The binder covers a broad face of its target, a PH domain-containing protein: strands bearing tyrosines and a valine, bordered by helical segments and by loops rich in charged side chains.

Target sequence: MSRPLTRYLPVRKDDFDLRGHIESAGHNTDTCYHASLTEKTCRGFLVKMGGKIKTWKKRWFVFDRNRRTLAYYADKHEAKMKGVIYFQAIEEVYYDHLKNAHKSPNPSLTFSVKTHDRVYYMVAPSPEAMRIWMDVIVTGAEGYTHFLV

The starting design, a helical minibinder of 83 residues: MSLKELFREFFDLYVRFVRASGGEKERILEEFLAVFEEVKRRVTREANEDGQVMLFRIQEAARRGEPATEEFRREFEEFLRSQ

Modelled complex:
């Protein structure tokens, strides 16, 4: 008796429980008001360095494992998307000890998301939110293995 | 090629992809994905937020198999003029 063939579709099925993973790492997601987690998403405000205009901008971030994106919007209503970072482009998430955050409003709460073509600098609203967001975003870092021509 | 030309090619590939079936669909998909990666590289490097949003919208429409509406085509043409 042969086994059924696995169907590979363009849309990836994701069995990963994001909230459960973050809680198992020791975070108390019930008491963090700055990051809202579900099984597949994380939502909240971060301040990011702008692209063309190099100023710090408050954005509503949506990490979405179903879409495999880290998108950001003008506000929490999610009506005006301002940009999107694809999981396959995310190489590394790290805390920058060298003060290269371009006059960050709070250097101790500033972390970096390195992608193939750009580094994003983000300021979290608290140390706990920073740790949660870094742990969340790293679960979507699929780009380290995509260094081809 | 200019970003306008790349986006025009990408949109045309999306329209053809949604309509195609069988082997033709697979060939179009291969070209669609290659142009997607080039557009993504350009809009990310240039910090082109409007371009990132339009790229996302076209990709999602293609993934869902949604034909381009008159409204979406109009929005796309307006986007191109802003580039």
């Amino acid at each position: 008796m042969s086994r059924p063939l696995t169907r590979y579709l363009p849309v990836r099925k994701d069995d990963f429980d994001l909230r459960g993973h973050i809680e198992s790492a020791g975070h108390n997601t019930d008491t963090c008001y700055h990051a809202s987690l579900t099984e597949k998403t994380c939502r909240g405000f971060l301040v990011k360095m702008g692209g063309k205009i190099k100023t710090w901008k408050k954005r509503w971030f949506v990490f979405d494992r179903n879409r495999r994106t880290l998108a950001y919007y003008a506000d929490k209503h999610e009506a005006k998307m301002k940009g999107v970072i694809y999981f396959q482009a995310i190489e590394e998430v790290y805390y920058d000890h060298l003060k290269n955050a371009h006059k960050s409003p709070n250097p101790s709460l500033t972390f970096s998301v390195k992608t193939h073509d750009r580094v994003y600098y983000m300021v979290a609203p608290s140390p706990e939110a920073m740790r949660i967001w870094m742990d969340v975003i790293v679960t979507g870092a699929e780009g380290y293995t995509h260094f081809l021509v | 090629m200019s970003l306008k030309e790349l986006f025009r090619e990408f949109f045309d590939l999306y329209v053809r992809f949604v309509r195609a079936s069988g082997g033709e669909k697979e060939r179009i998909l291969e070209e669609f994905l290659a142009v997607f990666e080039e557009v993504k590289r350009r809009v990310t490097r240039e910090a082109n937020e409007d371009g990132q949003v339009m790229l996302f919208r076209i990709q999602e429409a293609a993934r869902r198999g949604e034909p381009a509406t008159e409204e979406f085509r109009r929005e796309f043409e307006e986007f191109l003029r802003s580039q």

All structures and outcomes here are computed predictions rather than measurements, and real binding may differ.

At the start, the binder's helix 2 lies against target Y86, Q88 and D117, the following loop reaches target G51, and helix 3 covers target R67, M81, K82 and V84. Each step changes the template, meaning the best design so far.

## Step 1

E37Y with Q52M gives a poorer predicted binder. In the template, binder E37 hydrogen-bonds to target Q88, while binder Q52 grazes the strand around target V84. The variant cannot be placed reliably, so neither change can be singled out.

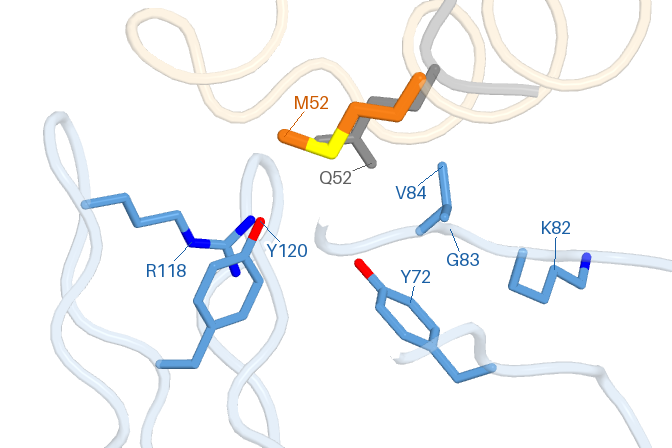
Q52M beside target Y72, V84 and Y120, with the old side chain gray, the new one orange and target residues blue. Here and below, any dashes link polar atoms that lie close in one sampled model; the description keeps to bonds found in a majority of the models.

## Step 2

R45Y and A47Y leave the prediction about level. Binder Y45 rests on target D117 as the arginine did, and loop position 47 trades target G51 for R118. Neither change is kept.

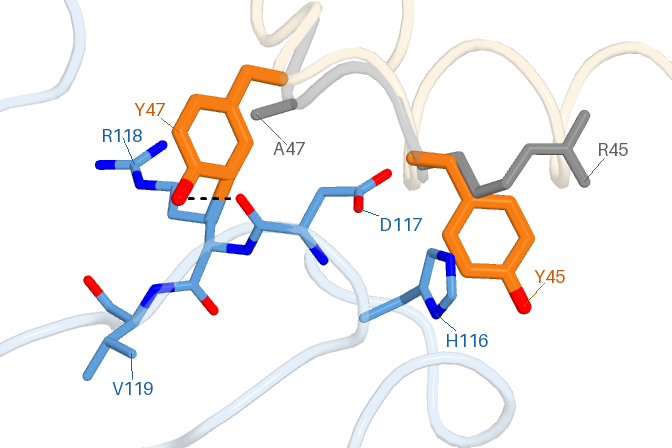
A47Y and R45Y near target D117 and R118, with the old binder overlaid on the new pose.

## Step 3

With F36L and T44M, the design roughly ties the template. Leucine loses the ring's contact with target Y86, and methionine only brushes its neighbours. Binder L55 and Q59 engage that tyrosine instead, perhaps compensating.

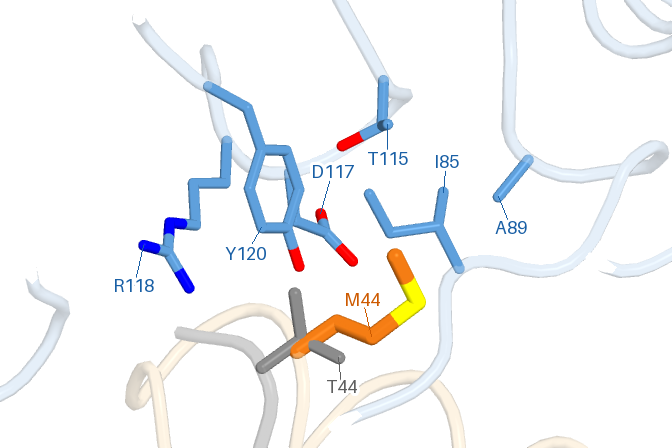
T44M among target I85, A89, R118 and Y120.

## Step 4

F36I plus R45A also makes little predicted difference. The smaller side chains largely let go of target Y86 and D117, while helix 3 picks up target T69, G83 and Y86. Neither original residue seems indispensable here, and the template stands.

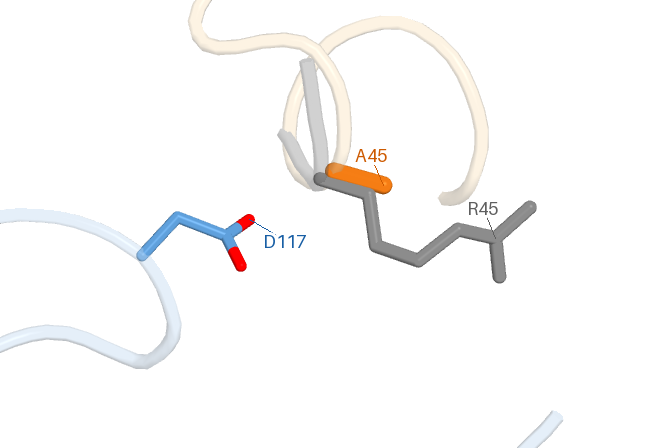
R45A beside target D117, with the old binder overlaid on the new pose.

## Step 5

E37V and E60R come out behind in the prediction. Valine cannot make the glutamate's hydrogen bond to target Q88, and arginine would bring positive charge near target R67. Either could hurt, but there is no dependable pose to check.

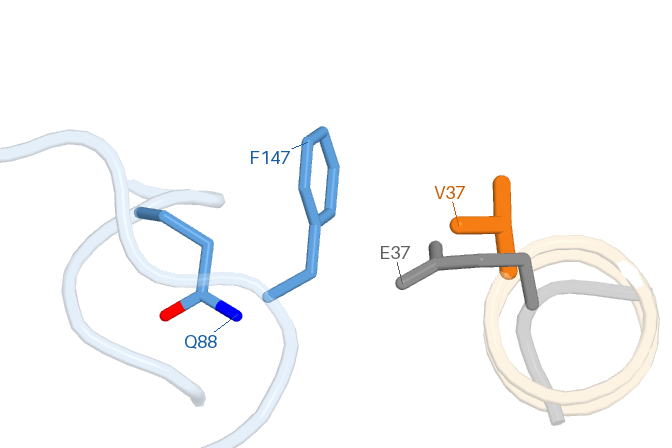
E37V near target Q88 and F147.

## Step 6

The Q52W, V53F variant is expected to be a weaker binder. Both positions face the target's M81 to V84 stretch, where binder V53 packs. The variant's placement is uncertain; two large rings may be too much for this space.

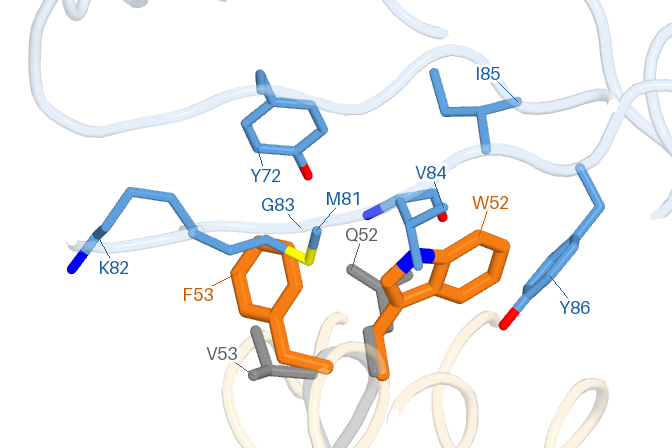
Q52W and V53F along target M81 to Y86, with the variant overlaid on the earlier pose.

## Step 7

Q52N with F56K is a poorer predicted binder. Binder F56 lies on target R67, M81 and V84, so lysine would put like charges together, while asparagine shortens position 52. No trustworthy arrangement emerges to separate these effects.

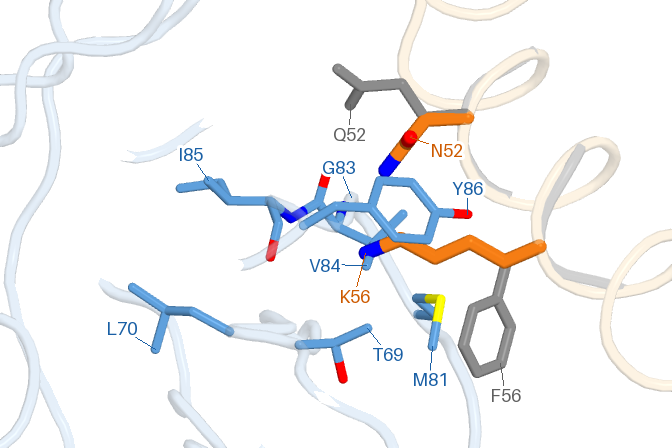
F56K and Q52N near target M81, V84 and Y86, with the variant overlaid on the earlier pose.

## Step 8

E38L and Q59H come out far ahead in the prediction and enter the template. Position 38 has no consistent target contact before or after, and histidine only skims target L9 and Y86, so local contacts do not explain the gain. Elsewhere, salt bridges appear from binder R41 to target D117 and from binder E49 to target K82.

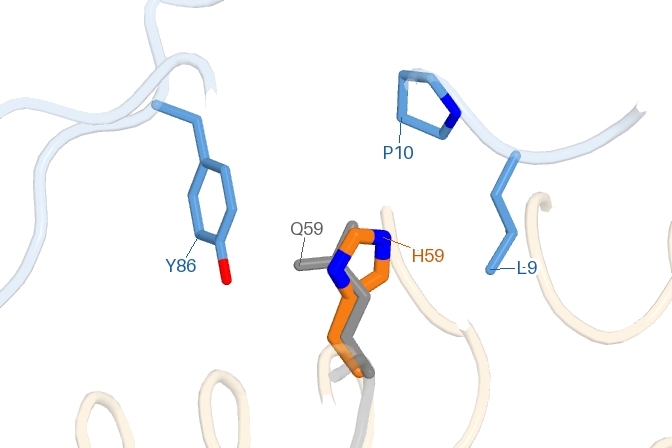
Q59H near target L9, P10 and Y86.

## Step 9

R41K, R45K and A47Y make a better predicted binder, and all carry forward. The lysines touch target D117 without the arginines' salt bridges. Binder Y47 reaches beyond target G51 to K52 and R118, whose long side chains offer a ring good packing; this may outweigh the lost bridges.

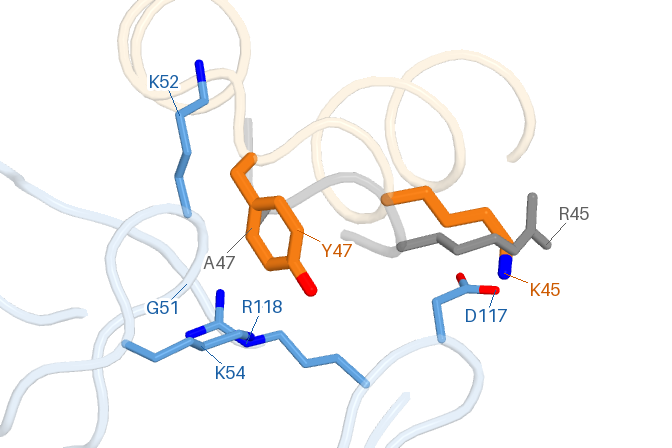
A47Y and R45K with target G51, K52, D117 and R118.

## Step 10

K41R with Y47A falls far behind in the prediction. Binder R41 still touches target D117 without a salt bridge, while alanine gives up target K52 and R118. The missing ring is the likelier cause, although adding it alongside R45Y brought no gain in step 2.

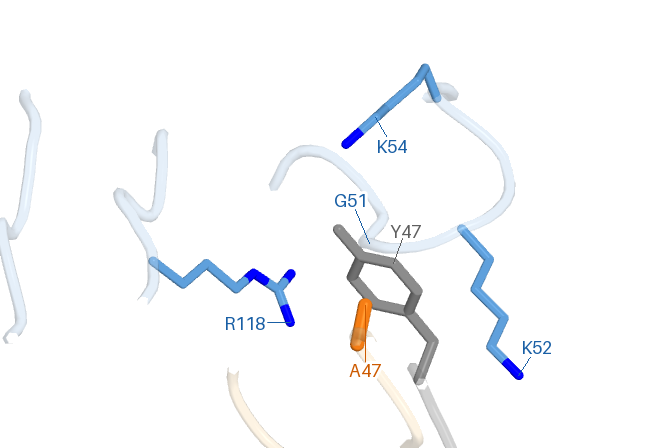
Y47A facing target G51, K52 and R118.

## Step 11

F32Y, K41R and K45R are expected to give a stronger binder, which becomes the template. Both arginines now form salt bridges with target D117, as does binder K40. Further along helix 2, binder Y32 and L29 gain contact with target L9. Charge pairing and nonpolar packing may both contribute.

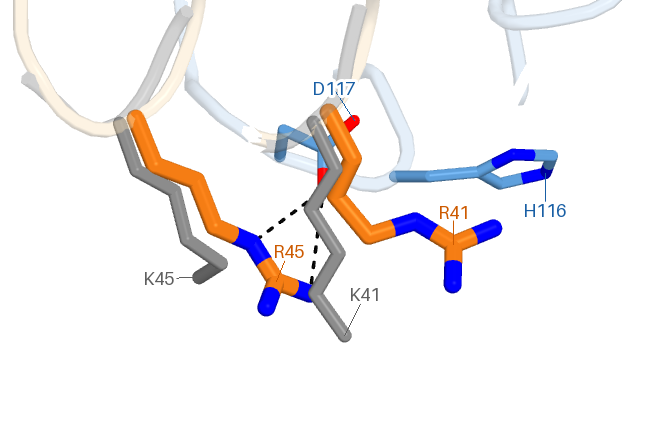
K45R and K41R beside target H116 and D117.

## Step 12

E46Y and Q52K yield a poorer predicted binder. Binder Q52 had been hydrogen-bonding to the backbone of target V84; lysine instead engages target Y86, D117 and Y120, while position 46 stays peripheral. The binder shifts and its L33 leaves target L5 and Y8, suggesting that the new contacts cost packing elsewhere.

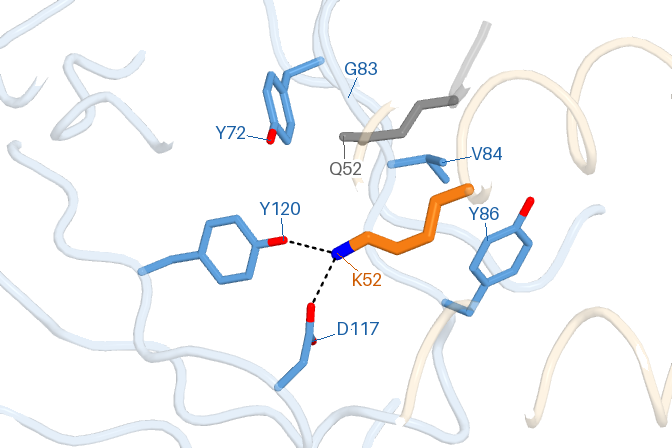
Q52K among target V84, Y86, D117 and Y120.

## Step 13

The prediction puts E49Y with H59M far behind. Tyrosine cannot replace binder E49's salt bridges to target K80 and K82, and the histidine that rested on target L9 is gone. Lost charge pairing is plausible, but the variant has no reliable placement.

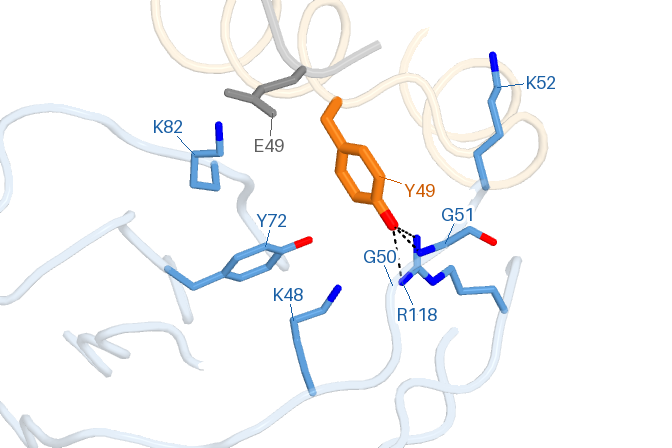
E49Y near target K52, Y72 and K82.

## Step 14

Together, T44V, F56H and H59Q are expected to weaken binding. Valine adds contact with target R118, histidine trades target R67 for V84, and glutamine hydrogen-bonds to the backbone of target Y8. Binder R41 and R45 both lose their salt bridges to target D117, which may account for the decline.

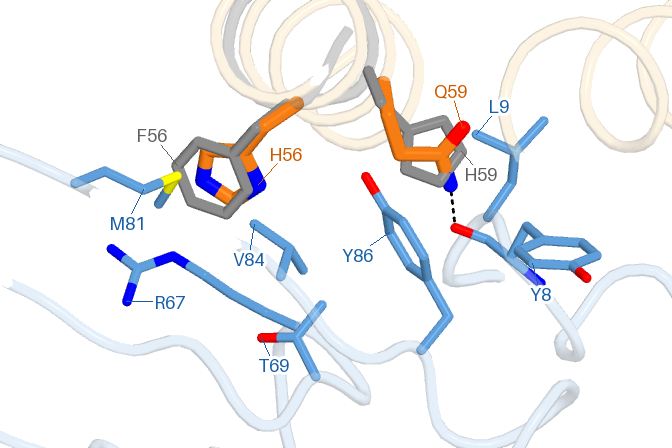
F56H and H59Q with target Y8, R67, M81 and V84.

## Step 15

Y32W and E37G finish about even in the prediction and are not kept. Tryptophan loses target L9, and glycine drops the hydrogen bonds to target Y8 and Q88. These contacts appear dispensable here, possibly offset by new helix 3 packing on target V84 and Y86.

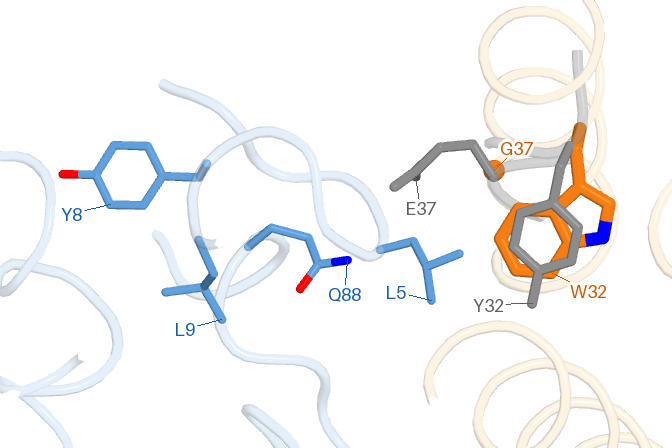
E37G and Y32W near target Y8, L9 and Q88.

## Step 16

L29K with F56D is a far poorer predicted binder. Aspartate pairs with target R67 and hydrogen-bonds to target Y86, but the binder moves, and its positions 29, 32 and 33 leave the target's L5, Y8 and L9 patch. The polar gains apparently cannot repay that lost packing.

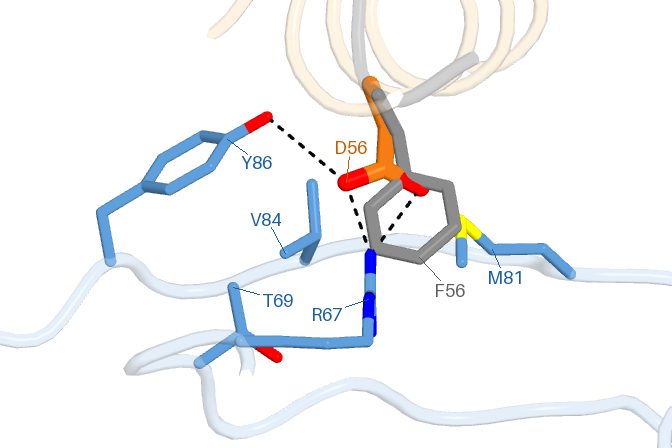
F56D among target R67, M81, V84 and Y86.

## Step 17

Y47N and L55N are expected to make a much weaker binder. The asparagines hydrogen-bond to target R118 and Y86 respectively, but position 47 no longer covers target G51 and K52. In the shifted pose, binder L33 and F36 also lose packing, again suggesting a poor trade for polar contacts.

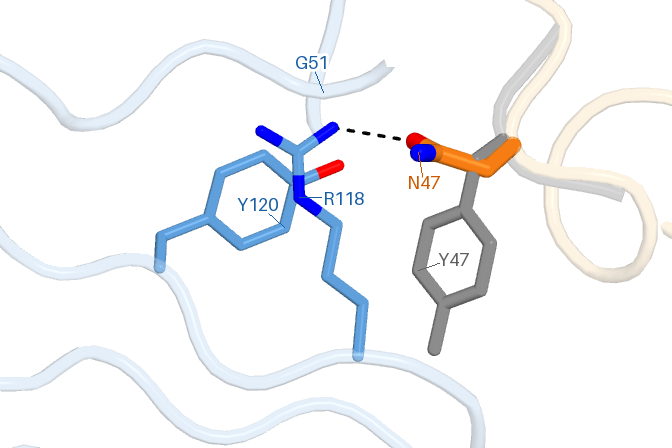
Y47N near target G51, R118 and Y120, with the old binder overlaid on the new pose.

## Step 18

K40M and H59Q come out ahead in the prediction and are kept. Methionine gives up lysine's salt bridge to target D117 but spreads across target Y86, Q88 and A89, an uncharged patch that plausibly suits its flexible, nonpolar chain. Glutamine loosens the contact with target L9, while binder L55 settles on target Y86. The two changes' contributions cannot be separated.

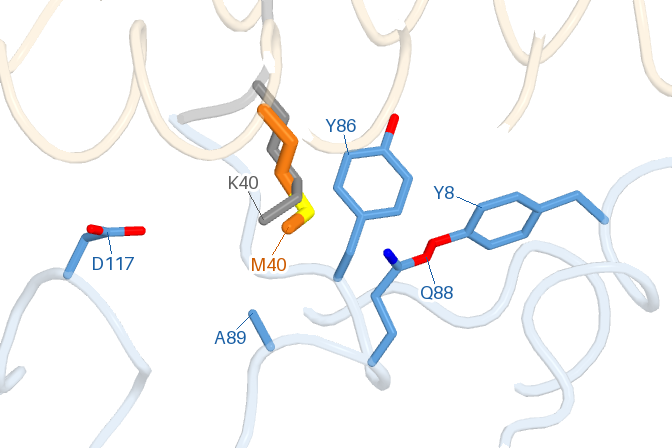
K40M with target Y86, Q88, A89 and D117.

## The best design

Step 18 gives the best design, a far better predicted binder than the start. Its net changes are F32Y, E38L, K40M and A47Y, and its interface is modelled with confidence.

Final sequence: MSLKELFREFFDLYVRFVRASGGEKERILEEYLAVFELVMRRVTREYNEDGQVMLFRIQEAARRGEPATEEFRREFEEFLRSQ

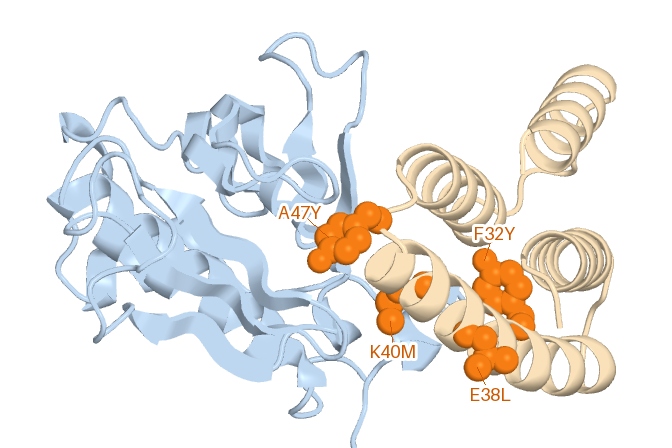
The final complex, with the target pale blue, the binder pale orange and side chains that differ from the start as orange spheres.

## What this target wants

Along binder helix 2, the predictions favor nonpolar or aromatic side chains at 29, 32 and 33 against target Y8 and L9, and at 36 and 40 around target Y86. Arginines at binder 41 and 45 pair with target D117, and tyrosine at binder 47 covers target G51, K52 and R118. Binder L38 accompanies a large predicted gain without an evident interface role.

On helix 3, they favor glutamate at 49 for target K82, glutamine at 52 for the backbone of target V84, and hydrophobic residues at 53, 55 and 56 over target M81 and Y86.

They disfavor bulky rings at 52 and 53 together, charge at 56, losing the acid at 49 or the ring at 47, and polar contacts bought at the expense of packing. Because the changes come in groups, each single-position preference remains an inference.